The target is arsenate reductase from Gammaproteobacteria.

Target sequence: MSITIYHNPRCSKSRKTLELLEQAGVTPSIVEYLQTPPSAEATLRNARLIGVPVADLLRRGEDEFKNADDLPDLNDDSALALWLESHPKVIERPIVVDEAKDRAVIGRPPENVLELVGR

Starting binder sequence: RRRLNLREVLRRFYREDPDAYYMYMYGDEYEDRFGDMGSPEYARYEAAYERAERAFERFLEKYLQ

Structure prediction before any mutation:
């Protein structure tokens, strides 16, 4: 099983999601997306696998989002995904991807991850 | 034995304990505003979040019995 988690250790839901994966016997690949921002291609794929537009992956309460003067059209997934490469704080977390089965969830609530591990 | 239907569990949790539901589902949206991890403000937020998490865990255990 090849699981990737886009993780923020400060985020309570991100920590709980990782805990649930570990309790299920999964050792995920951890991407600290604030240090290693996902590519636009990864963001587009992750949104598609979750089944949401990229706009649903935006943390709209972030000052970086609210104060942006270069924010793309919210209906333009490709432009948003590119914008997020340089604004990773705005990415909703945690995103969890089953790389082998091409499935993904957002761990909000964290228990969503249990769908990936056969629960 | 019940299969886990997370949407239904959350719907029932909301009806039983709406304050804990809102804290668990949405309470972390502003956690960046509570200062650094380890600060008194963050500690108060985290304690409240953990109480909501424990309330949900207890509810889930009862639901699955």
């Amino acid at each position: 099983m090849s699981i990737t988690i886009y993780h923020n250790p400060r985020c309570s839901k991100s920590r709980k999601t990782l805990e649930l994966l570990e309790q299920a016997g999964v050792t995920p690949s951890i991407v600290e997306y604030l240090q290693t921002p996902p590519s636009a291609e990864a963001t587009l794929r992750n949104a598609r696998l979750i089944g949401v537009p990229v706009a649903d992956l935006l943390r709209r309460g972030e000052d970086e989002f609210k104060n942006a003067d270069d924010l793309p059209d919210l209906n333009d997934d490709s432009a948003l995904a590119l914008w997020l490469e340089s604004h990773p704080k705005v990415i909703e977390r945690p995103i969890v991807v089953d790389e082998a089965k091409d499935r993904a969830v957002i761990g909000r609530p964290p228990e969503n991850v249990l769908e990936l591990v056969g629960r | 034995r019940r299969r886990l239907n997370l949407r239904e569990v959350l719907r029932r949790f909301y009806r039983e304990d709406p304050d804990a539901y809102y804290m668990y589902m949405y309470g972390d949206e502003y956690e960046d505003r509570f200062g650094d991890m380890g600060s008194p403000e963050y500690a108060r937020y985290e304690a409240a979040y953990e109480r909501a998490e424990r309330a949900f865990e207890r509810f889930l255990e009862k639901y699955l019995q």

All structures and effects on binding described here are computed predictions, not measurements.

E31L/E53D/E57I is predicted to be harmful relative to the starting binder, which remains the baseline. The binder's Glu31, on helix 2, hydrogen-bonds to the backbone of target Ser12 and forms a salt bridge with target Arg93, neither of which a leucine side chain can do. On helix 3, binder Glu53 and Glu57 both pair with target Lys16. The variant has no reliable pose, plausibly because it removes or shortens acids that face basic residues.

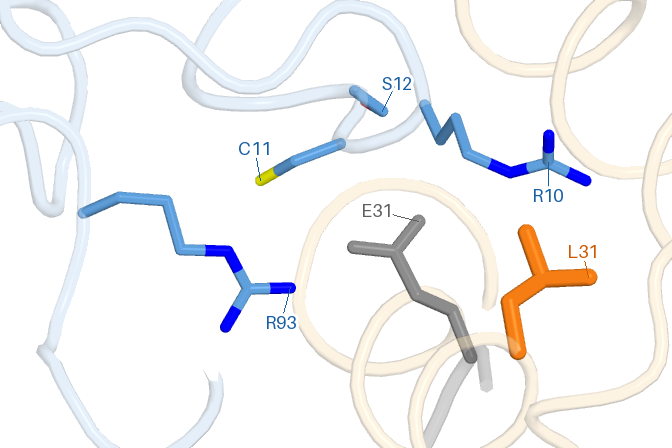
E31L, with the old side chain in gray, the new one in orange, and target Arg10, Cys11, Ser12 and Arg93 in blue. Here and below, any dashes link polar atoms that lie close in one sampled model; the text follows the consensus of the predictions, so the two can differ.

R2L/F34L is predicted to be very helpful and becomes the baseline. Binder position 2 has no lasting contact before or after. In the loop following helix 2, Phe34 only grazes target Arg10, whereas Leu34 makes a backbone hydrogen bond to it. Binder Tyr24 and Met25 trade their backbone bonds to target Lys13 for contacts with target Pro109 and Arg108, respectively, and binder Asp32 loses its salt bridge to Arg10. The smaller loop residue may let the binder settle differently, though neither replacement is tested alone.

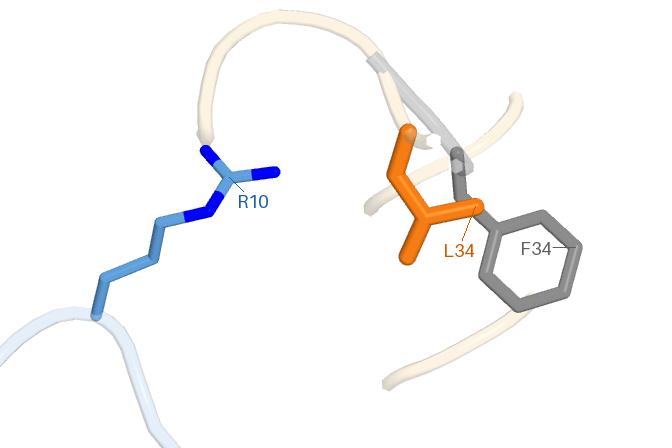
F34L beside target Arg10.

M25E/Y45N is predicted to be very harmful. The binder's Met25 lies against target Arg108 and Pro109, while its Tyr45 only brushes target Ser12. The variant cannot be placed with confidence. Glutamate might seem a match for arginine, but this spot may need methionine's flexible, nonpolar chain more than a charge.

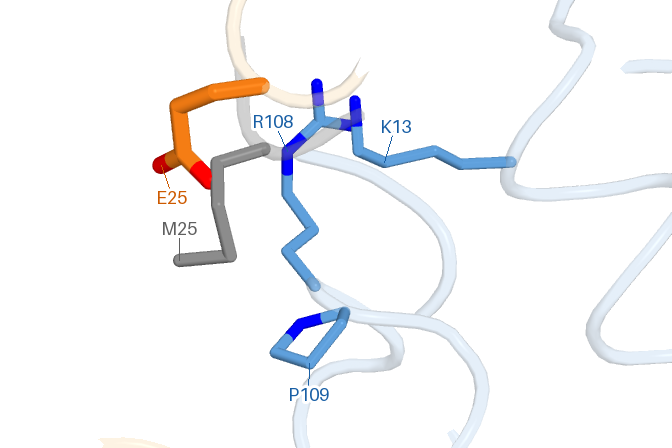
M25E with target Lys13, Arg108 and Pro109.

For L6G/Y49R/F56L, the predicted effect is strongly harmful. In the baseline, binder Leu6 on helix 1 rests on target Pro109, Glu111 and Asn112, while binder Tyr49 and Phe56 cover target Ser12 and Glu111, respectively. No dependable pose remains, perhaps because the replacements strip away a side chain and both rings while adding positive charge near a basic surface.

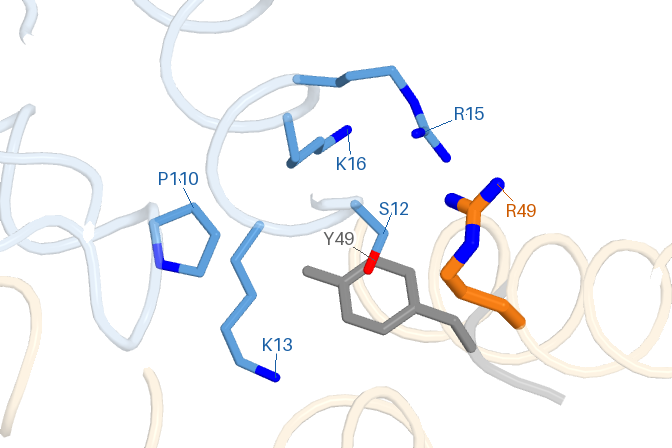
Y49R among target Ser12, Lys13, Arg15, Lys16 and Pro110.

Y26F/F56Y is predicted to be very harmful. Binder Tyr26, which leans on target Arg108, loses a hydroxyl, and binder Phe56, against target Glu111, gains one. These small changes leave no convincing pose, and the old contacts do not explain why.

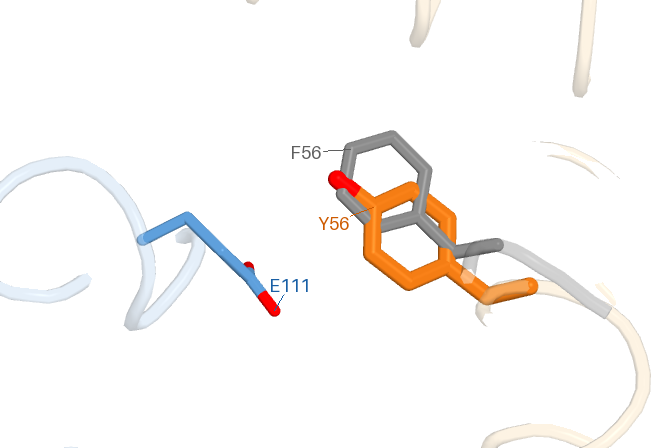
F56Y next to target Glu111.

D32R/D36E comes out as strongly harmful in the prediction. Binder Asp32 sits near the like-charged target Glu62, so reversing its charge looks attractive, and binder Asp36 hardly reaches target Arg10. Yet the variant finds no settled placement. One possibility is that nearby target arginines, such as Arg59, repel the new arginine more than Glu62 attracts it.

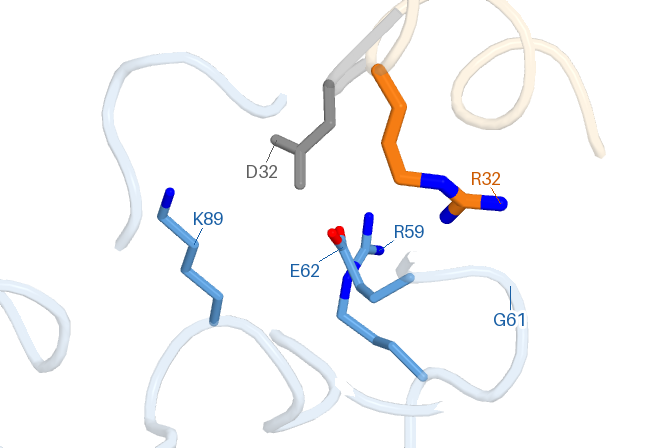
D32R with target Arg59, Gly61, Glu62 and Lys89.

D28I/E46M is predicted to be very harmful. Binder Asp28 forms salt bridges with target Lys13, Arg59, Arg93 and Arg108, and binder Glu46 pairs with target Arg15. Nonpolar replacements cannot balance these positive charges, a likely reason that the variant lacks a reliable pose.

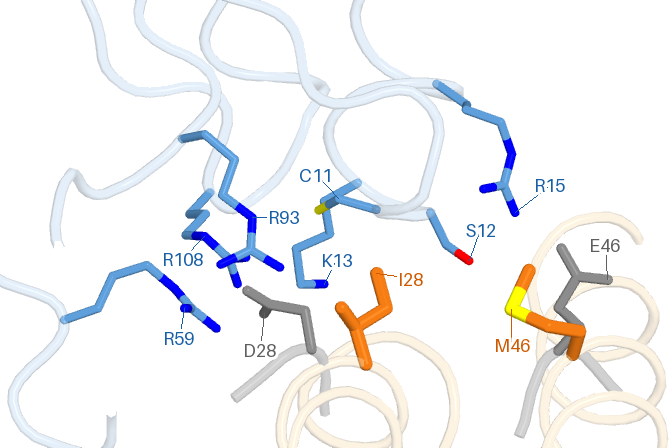
D28I and E46M with target residues including Lys13, Arg15, Arg59, Arg93 and Arg108.

The prediction for M25I/L34W is strongly harmful. Binder Met25 fits against target Arg108 and Pro109, and the backbone of binder Leu34 bonds to target Arg10. No clear pose emerges. Isoleucine branches close to the backbone and may fit poorly where methionine lies, or the bulky tryptophan may disturb the loop.

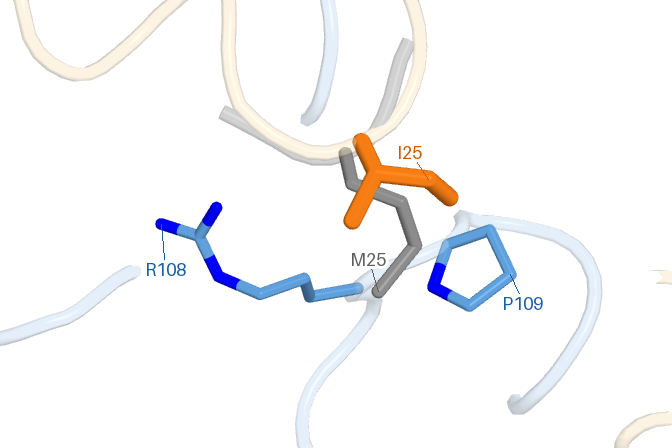
M25I beside target Arg108 and Pro109.

M25Q/E29L/G35E is predicted to be very harmful, and the binder's placement becomes uncertain. Glutamine puts a polar group where binder Met25 meets target Arg108 and Pro109. Binder Gly35 bonds to target Arg10 through its backbone, possibly in a conformation that suits only glycine. Binder Glu29 has just a marginal contact with target Arg59 to lose, but the effects cannot be separated.

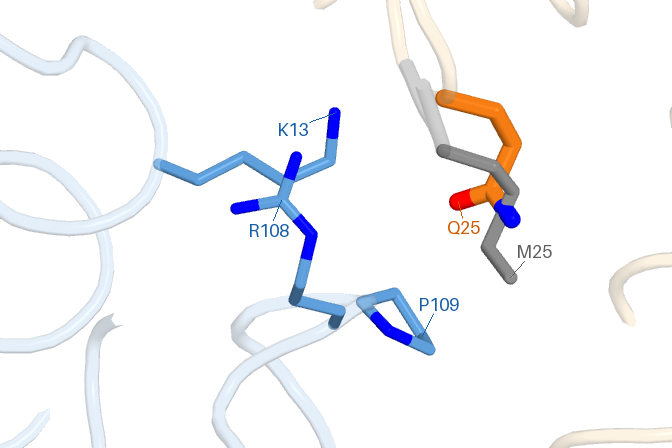
M25Q with target Lys13, Arg108 and Pro109.

With Y24L/D28Q, the computed effect is very harmful. Binder Tyr24 spreads over target Pro109, Pro110 and Glu111 and hydrogen-bonds to that glutamate, using a ring and hydroxyl that leucine lacks. Glutamine at binder position 28 stays polar but offers no charge to target Lys13 and the surrounding arginines. Either loss could explain the absence of a dependable pose.

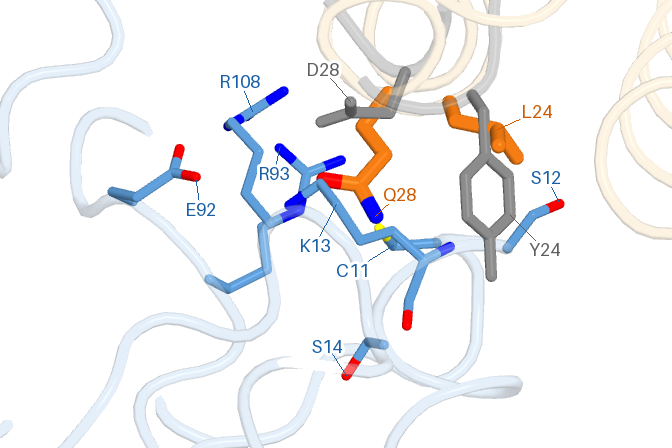
D28Q and Y24L laid onto the baseline's pose, with target residues including Lys13, Glu92, Arg93 and Arg108.

E50D/E53A is predicted to be helpful, and both replacements join the baseline. Binder position 50 has no persistent contact in either form. Ala53 only skims target Lys16, with which Glu53 forms a salt bridge, and binder Glu57 loses its bridge to that lysine too. In exchange, binder Tyr24 now lies against Lys16 and binder Glu29 pairs with target Arg108. The salt bridges to Lys16 thus appear dispensable, and alanine may leave the lysine free to meet the tyrosine ring.

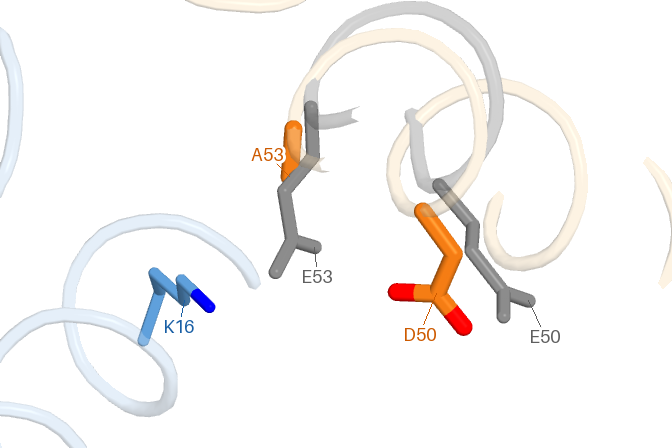
E53A and E50D with target Lys16.

L6N/D32N is predicted to be very harmful. In this baseline, binder Asp32 pairs with target Arg10 and Arg59, and binder Leu6 still rests on target Pro109, Glu111 and Asn112. The asparagines remove a charge at one site and nonpolar surface at the other, leaving no reliable pose. Any relief of the repulsion between Asp32 and target Glu62 seems too small to compensate.

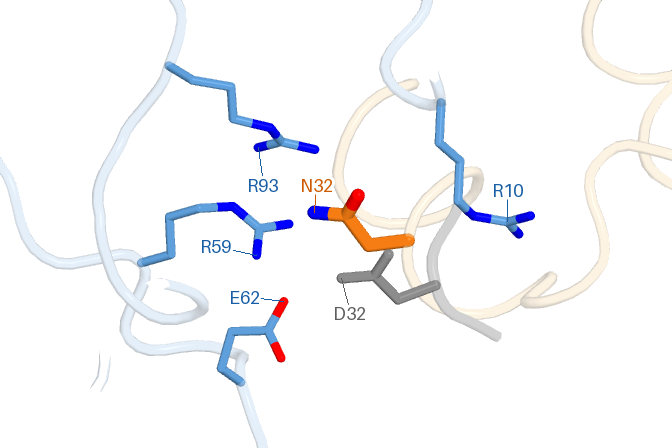
D32N laid onto the baseline's pose, with target Arg10, Arg59, Glu62 and Arg93.

L6N/E31M/L34F has a harmful predicted effect, though a pose survives. Binder Asn6 exchanges leucine's packing for a hydrogen bond to target Glu115. Binder Met31 merely grazes target Arg10, giving up glutamate's contacts with target Cys11, Ser12 and Arg93, and binder Phe34 has no lasting partner. The recently gained contacts of binder Tyr24 and Glu29 also disappear. Because L6N is compatible with a pose here, D32N may be the larger problem in the previous variant.

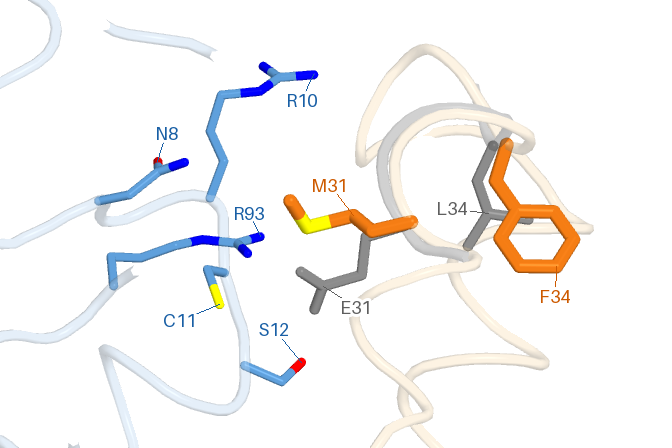
E31M and L34F with target Asn8, Arg10, Cys11, Ser12 and Arg93.

D28V/D32Y is predicted to be strongly harmful. Between them, these binder aspartates form salt bridges with target Arg10, Lys13, Arg59, Arg93 and Arg108. The variant cannot be positioned reliably, probably because neither valine nor tyrosine supplies the negative charge that suits this patch.

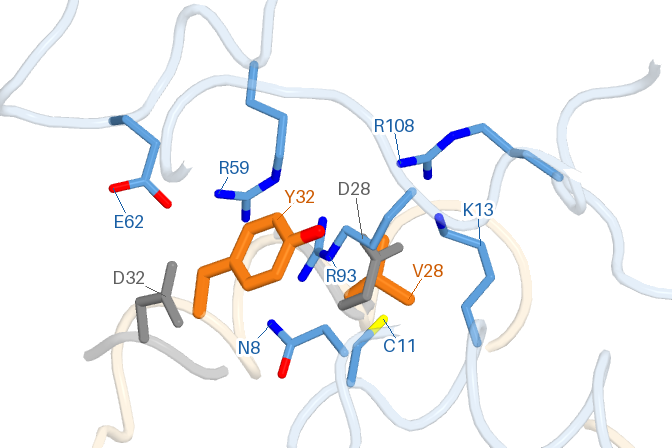
D28V and D32Y laid onto the baseline's pose, with target residues including Lys13, Arg59, Arg93 and Arg108.

For L10W/E46Q/A53K, the prediction is very harmful. Binder Trp10 touches target Pro109 as leucine does. Binder Gln46 swaps the salt bridge with target Arg15 for hydrogen bonds to it and to target Ser12, while binder Lys53 brings a positive charge against target Lys16. The binder also loses its contacts from Leu6 to target Asn112, Tyr24 to target Lys16, and Glu29 to target Arg108. Poorer charge matching is a plausible cause, and tryptophan's bulk may add to it.

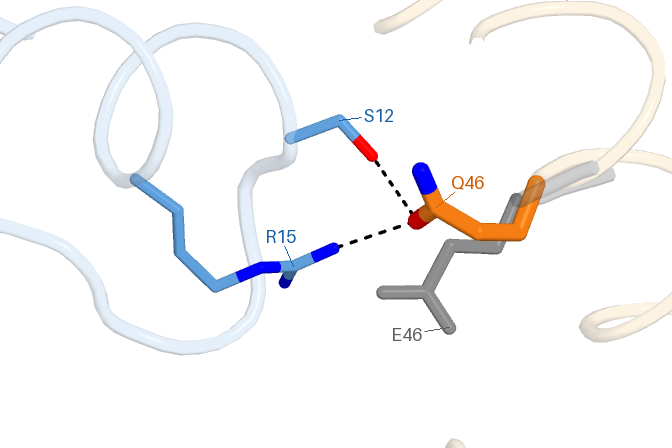
E46Q beside target Ser12 and Arg15.

L2E/L10V/Y45F is predicted to be helpful and is carried forward as the baseline. Binder position 2 still has no steady partner, Val10 keeps the contact with target Pro109, and Phe45 touches target Ser12 more lightly than tyrosine does. Binder Phe56 now reaches Pro109 and binder Leu60 meets target Glu111, although binder Glu31 loses its bridge to target Arg93. The smaller valine may let helix 3 move closer, but its contribution is not isolated.

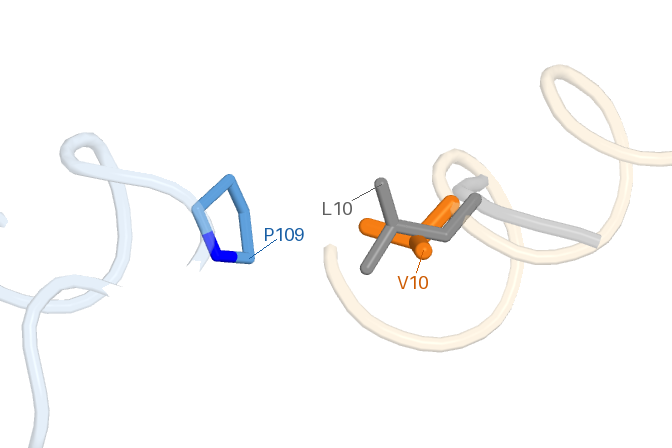
L10V next to target Pro109.

D32E/L34P/L60I is predicted to be very harmful. In the baseline, binder Asp32 pairs with target Arg59 and Arg93, binder Leu34 makes a backbone bond to target Arg10, and binder Leu60 lies on target Glu111. None of the replacements keeps a steady contact. The pose shifts, with binder Glu29 moving onto target Cys11 and Ser12 and binder Asp28 leaving target Lys13. Proline may reshape the loop, or the longer acid may fit poorly despite its unchanged charge.

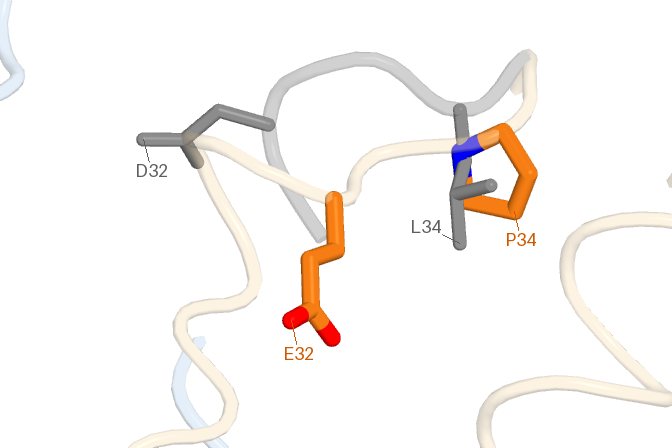
D32E and L34P, with the baseline binder laid onto the new pose and no target residue near enough to draw.

The best design overall carries R2E/L10V/F34L/Y45F/E50D/E53A relative to the start, a combination predicted to be very helpful, and its interface is modelled with confidence.

Final binder sequence: RERLNLREVVRRFYREDPDAYYMYMYGDEYEDRLGDMGSPEYARFEAAYDRAARAFERFLEKYLQ

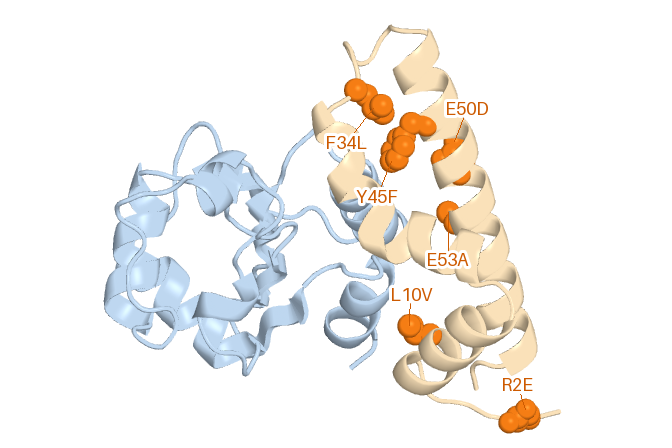
The final complex, with the target in pale blue, the binder in pale orange and side chains that differ from the start as orange spheres.

The predictions favor a binder that meets the target's basic patch with acids, although every variant combines replacements, so individual roles are inferred. Binder Asp28 and Asp32 serve the cluster of target Lys13, Arg59 and Arg93, binder Glu31 hydrogen-bonds to target Ser12, and binder Glu46 pairs with target Arg15. Target Arg10 is held by the backbone of binder Leu34 and Gly35, with support from binder Met37 and Tyr42.

Along the target stretch from Arg108 to Asn112, the predictions favor nonpolar and aromatic side chains: the binder's Tyr24, Met25 and Tyr26, together with its Leu6, Val10, Phe56 and Leu60. A small neutral residue suffices at binder position 53, opposite target Lys16, and the predicted gains all come with smaller side chains around an unchanged helix 2. The changes to avoid are neutralizing the central acids, adding positive charge near the target's lysines and arginines, putting polar or branched residues in place of binder Met25, and placing a large ring or proline at binder position 34.